Side-chain choices in a nanobody against an acyl-CoA-binding protein

The target is an acyl-CoA-binding protein from a Myxococcales bacterium, possibly one domain of a longer chain, and the binder is a nanobody of 119 residues.

Target sequence: MSREEFDQARSRLDASKRSVDVTTQLELYGLYKQATEGDVQGSRPGALNIKARAKWDAWATRKGMSASEAQQAYVDLANQILEG

Starting nanobody: QVQLVESGGGLVQPGGSLRLSCAASGFTLSDYENYWVRQAPGKGPEWLSHMSRGDGTTKYTDSVKGRFTISRDNAKNTLYLQMNSLKPDDTAVYYCVALKYSGPLEFYWGQGTQVTVSS

The target's site combines helical residues, including Val22, Gln25, Tyr29, Ile50, Lys51, Lys55 and Tyr74, with a loop running from Ser16 to Asp21. Numbering is sequential along each chain and follows no antibody scheme. All structures and effects on binding here are computed from a model of the interface, and none is measured. Each variant is built on and compared with the reference, the best design so far, which at first is the starting nanobody.

What does F107I do in the binder's CDR3?

Prediction: Computed binding goes down sharply. Binder Phe107 lies against target Lys51 and Lys55, and its backbone hydrogen-bonds to Lys51. With isoleucine, the nanobody cannot be placed reliably. A flat ring can rest along the carbon stems of lysines, which a short, branched side chain probably does less well.

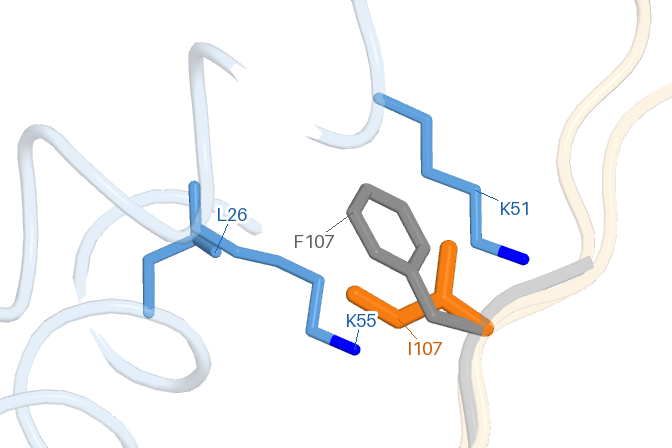
F107I laid onto the reference pose near target Leu26, Lys51 and Lys55, with the old side chain gray, the new one orange and target residues blue. Throughout, dashed lines are the polar contacts of just the one model drawn; a bond that most other predictions lack is treated as absent in the text.

How does F107M fare at the same position?

Prediction: This variant is a much poorer predicted binder, with no dependable binding geometry. Methionine is long, flexible and hydrophobic, so reach and greasiness alone seem unable to replace the ring beside target Lys51 and Lys55.

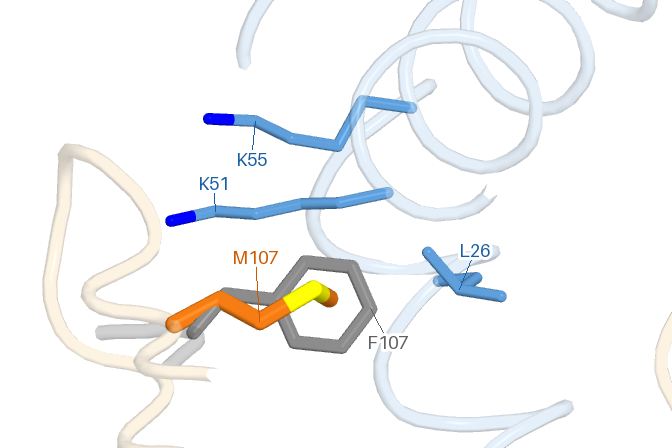
F107M beside target Leu26, Lys51 and Lys55.

What follows from F107V?

Prediction: The substitution is computed to be strongly unfavorable, and the pose is again uncertain. Valine offers the two target lysines even less surface than isoleucine. Taken together, these nonaromatic replacements suggest that the site favors a broad ring, and Phe107 stays.

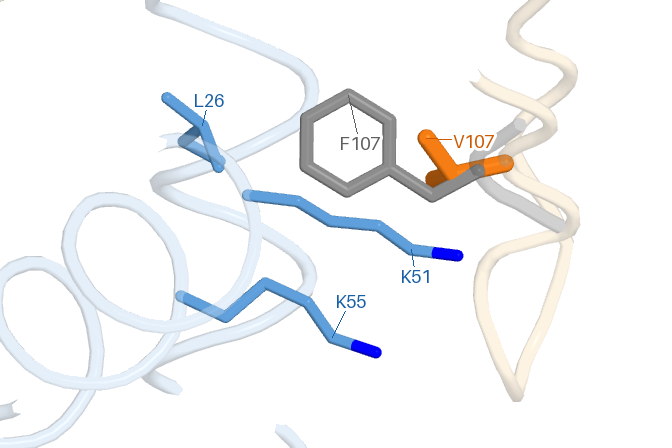
F107V with target Leu26, Lys51 and Lys55.

What happens with Y101F/L105F, both in CDR3?

Prediction: Predicted binding is reduced. In the reference, binder Tyr101 nestles among target Leu13, Leu28, Tyr29 and Tyr74 and hydrogen-bonds to Tyr74, while binder Leu105 meets Tyr29 and Lys55. The variant has no trustworthy pose. Removing the tyrosine hydroxyl or enlarging residue 105 could each be responsible, and this pair cannot separate them.

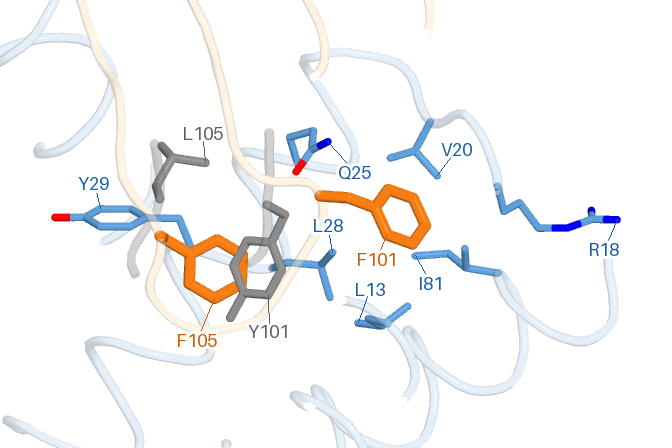
Y101F/L105F among target residues including Leu13, Gln25, Leu28 and Tyr29.

What is the effect of E33D/Y101W, in CDR1 and CDR3?

Prediction: The pair is predicted to destabilize the complex. Binder Glu33 touches and hydrogen-bonds to target Ser19, and aspartate keeps its charge with less reach. Tryptophan at 101 is bulkier than tyrosine and lacks a hydroxyl to offer target Tyr74. Either change might hurt, but the modelled placement is too uncertain to say.

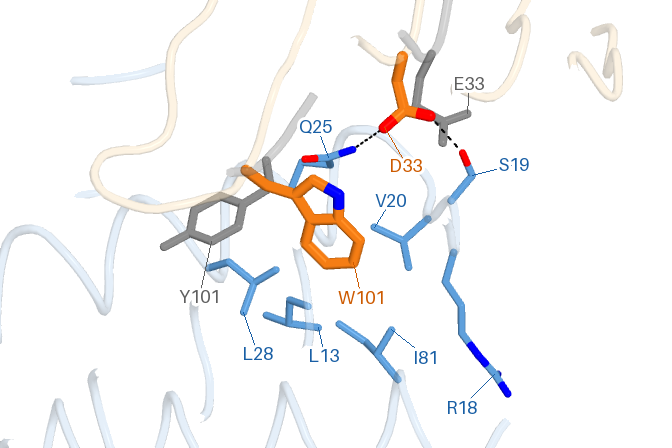
E33D/Y101W near target Leu13, Arg18, Ser19, Val20 and Leu28.

How does the CDR3 pair K100R/P104T compare?

Prediction: Predicted binding is improved, and this variant becomes the reference. Binder residue 100 only grazes target Gln25, whether lysine or arginine. Pro104 brushes target Arg10 and Tyr32, whereas Thr104 has no consistent partner. Elsewhere, binder Arg53 gains contact with target Ser19 but loses hydrogen bonds to the backbone of Ser16 and Arg18, and binder Tyr35 loses its bond to the Val20 backbone. These contacts do not explain the gain, and neither substitution can be credited alone.

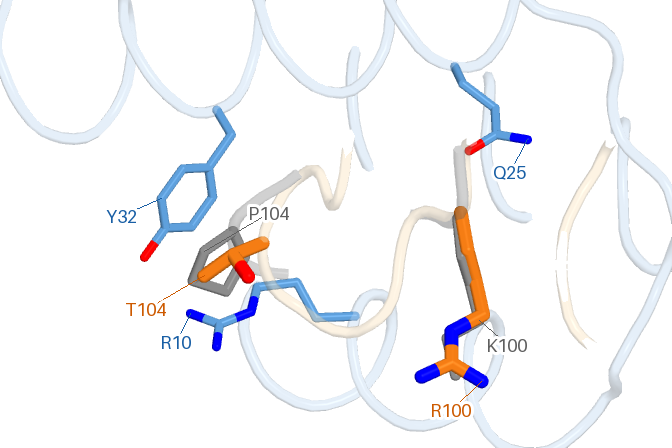
K100R/P104T with target Arg10, Gln25 and Tyr32.

What does E33L do in CDR1?

Prediction: Computed binding falls steeply. In the current reference, binder Glu33 touches target Ser19 and Val20, hydrogen-bonding to Ser19 and to the Val20 backbone. Leucine's side chain can form no such bonds, and no convincing pose emerges. This target loop probably needs a polar partner.

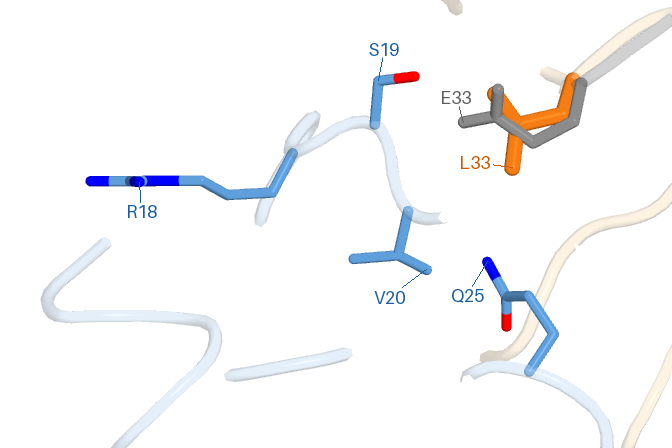
E33L beside target Arg18, Ser19, Val20 and Gln25.

What comes of R100S in CDR3?

Prediction: Predicted binding is greatly reduced, and the nanobody's position becomes uncertain. Binder Arg100 makes only glancing contact with target Gln25, so the contacts do not account for a loss this large. A long or positively charged side chain may help shape the binder's own loop, though that is conjecture.

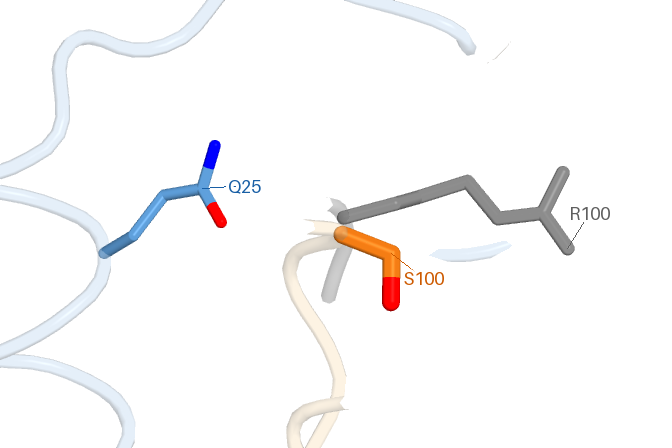
R100S next to target Gln25.

How does F107W perform?

Prediction: It is a better predicted binder and becomes the reference. Binder Trp107 keeps the contacts with target Lys51 and Lys55 and also reaches Leu26, although the backbone hydrogen bond to Lys51 is no longer seen. Binder Tyr101 picks up contact with target Leu13. The larger ring plausibly covers more of this surface, which fits the losses with isoleucine, methionine and valine.

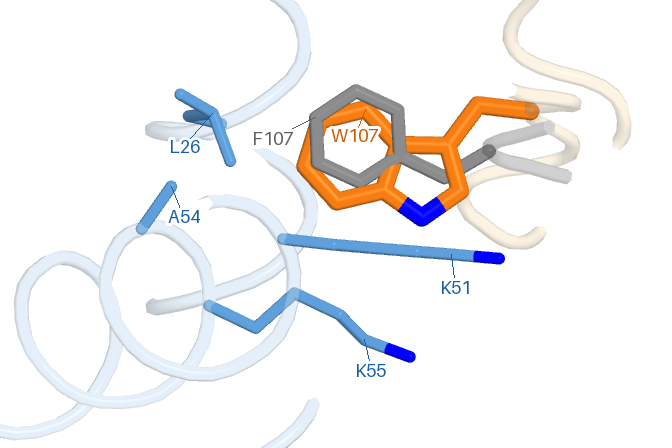
F107W with target Leu26, Lys51, Ala54 and Lys55.

What is the result of Y35L in CDR1?

Prediction: The substitution is computed to be unfavorable. Binder Tyr35 both touches target Val22 and hydrogen-bonds to its backbone, while leucine keeps only the nonpolar contact. A backbone hydrogen bond appears between binder Gly103 and target Asp14, but apparently does not make up for the missing hydroxyl and ring.

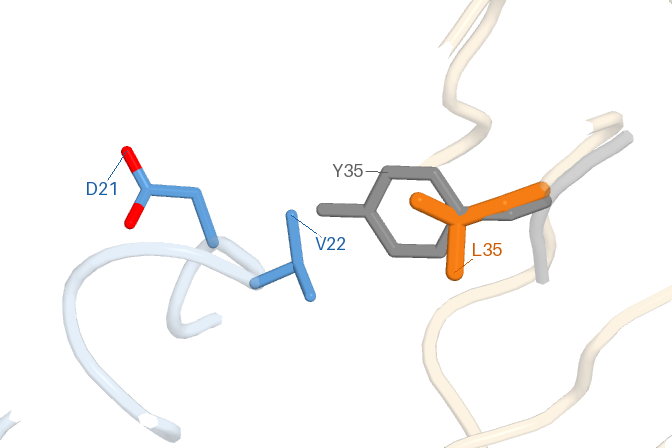
Y35L beside target Asp21 and Val22.

What happens with E33W/W107K?

Prediction: The pair is predicted to destabilize the complex severely, leaving no reliable pose. Binder residue 33 gives up the carboxylate that bonds to target Ser19 and Val20. Residue 107 trades the ring against target Leu26, Lys51 and Lys55 for a positive charge that those lysines may repel. Both are plausible causes, and their shares are unknown.

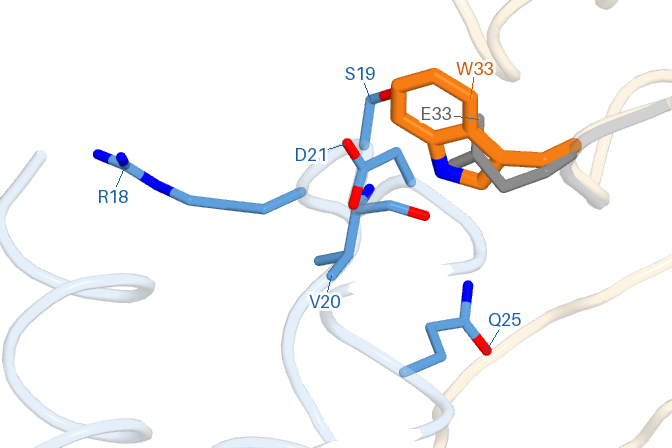
E33W laid onto the reference pose near target Arg18, Ser19, Val20 and Asp21.

What does L105F do by itself?

Prediction: Computed binding goes down. In this reference, binder Leu105 rests against target Tyr29, whereas phenylalanine also reaches Gln25, Leu26 and Lys55. Meanwhile, binder His50 loses contact with target Asp21. Wider contact need not mean a better fit, and the ring may nudge the rest of the interface out of place.

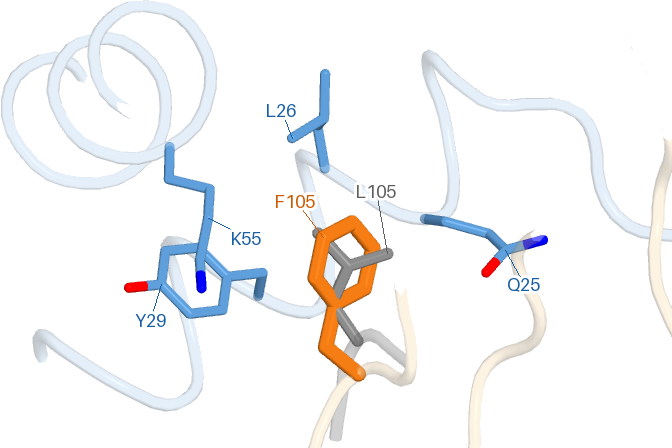
L105F among target Gln25, Leu26, Tyr29 and Lys55.

How does L99T fare in CDR3?

Prediction: The substitution is computed to be favorable and is carried into the reference. Binder Leu99 simply touches target Val22 and Gln25, while threonine keeps the Val22 contact and hydrogen-bonds to Gln25. A backbone bond to Gln25 shifts from binder Tyr101 to Arg100, binder Trp107 gains target Val22, and binder His50 loses target Asp21. With both a methyl and a hydroxyl, threonine seems well matched to a spot between valine and glutamine.

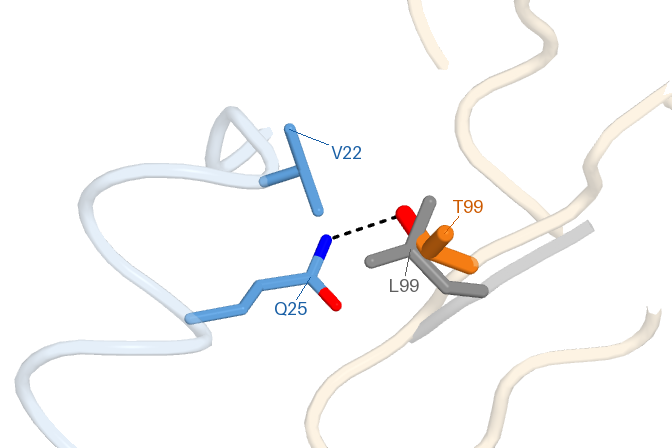
L99T with target Val22 and Gln25.

What is the effect of L105Y?

Prediction: This variant is a poorer predicted binder. Binder Leu105 now contacts target Gln25, Tyr29 and Lys55, and tyrosine adds Leu26. Backbone hydrogen bonds return from binder Tyr101 to Gln25 and from Trp107 to Lys51, but binder Thr99 loses Val22 and binder Trp109 loses Lys51. As with phenylalanine, a ring here appears to extend local contact at the expense of other positions.

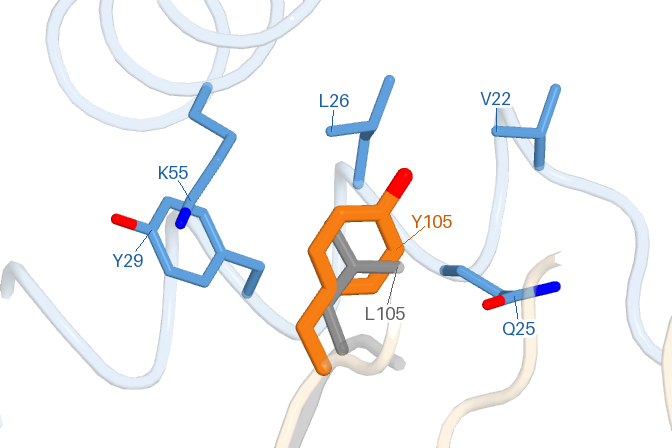
L105Y near target Val22, Gln25, Leu26, Tyr29 and Lys55.

What follows from R53F/Y101R, in CDR2 and CDR3?

Prediction: Predicted binding is reduced by a wide margin. Binder Phe53 keeps the arginine's contacts with target Lys17 and Ser19 and removes a positive charge close to Lys17. Binder Arg101, however, leaves the tyrosine's pocket of target Leu13, Gln25, Leu28 and Tyr74 for Ser16 and Val20, hydrogen-bonding to the Ser16 backbone. Binder Gly103 swaps its backbone bond to target Arg10 for bonds to Asp14 and Tyr74, and binder Thr99 and Arg100 lose their holds on Val22 and Gln25. The vacated pocket is the likelier cause, though neither substitution is tested alone.

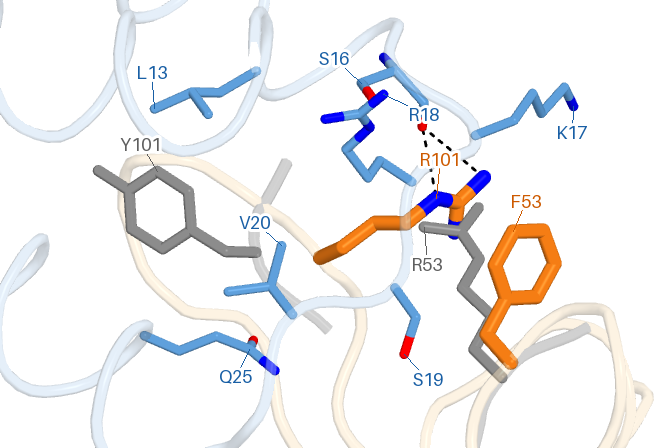
R53F/Y101R with target residues including Leu13, Ser16, Lys17, Ser19 and Val20.

How does S52L/R100I, in CDR2 and CDR3, compare?

Prediction: Computed binding goes down. Binder Leu52 makes fuller contact with target Ser19 than serine does, and Ile100 retains the backbone hydrogen bond to target Gln25. Some contacts are gained elsewhere, while binder Thr99 loses target Val22. The contacts give no clear explanation. The result agrees with R100S in suggesting a role for arginine, but Leu52 could also be responsible.

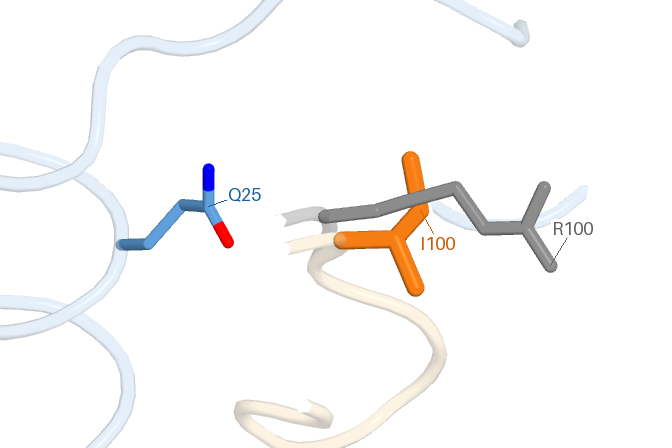
R100I beside target Gln25.

The best design overall carries L99T/K100R/P104T/F107W. It is a far better predicted binder than the starting nanobody, and its interface is modelled with confidence.

Final nanobody: QVQLVESGGGLVQPGGSLRLSCAASGFTLSDYENYWVRQAPGKGPEWLSHMSRGDGTTKYTDSVKGRFTISRDNAKNTLYLQMNSLKPDDTAVYYCVATRYSGTLEWYWGQGTQVTVSS

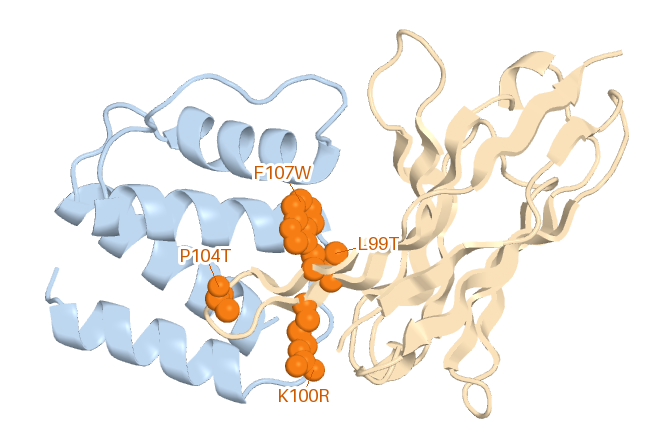
The whole final complex, with the target pale blue, the binder pale orange and side chains that differ from the start as orange spheres.

The predictions favor an interface centered on CDR3. Binder position 107 prefers a large aromatic ring, with tryptophan the best tried, across target Val22, Leu26, Lys51 and Lys55. Position 99 suits a small threonine that touches Val22 and hydrogen-bonds to Gln25. Tyr101 fills the pocket of Leu13, Leu28 and Tyr74, although its replacements are tested only in pairs. Leucine suits position 105, and Arg100 with Thr104 is favored for reasons the contacts leave open.

In CDR1, the predictions favor the hydrogen-bonding side chains of Glu33 and Tyr35, facing target Ser19 and the backbone of Val20 and Val22. Binder framework residues Gln39, Pro45, Tyr95 and Trp109 surround target Ile50, and binder Trp47 meets Val22, but these are never varied. For predicted binding, the things to avoid are nonaromatic side chains at 107, aromatic rings at 105, serine at 100, and leucine at 33 or 35.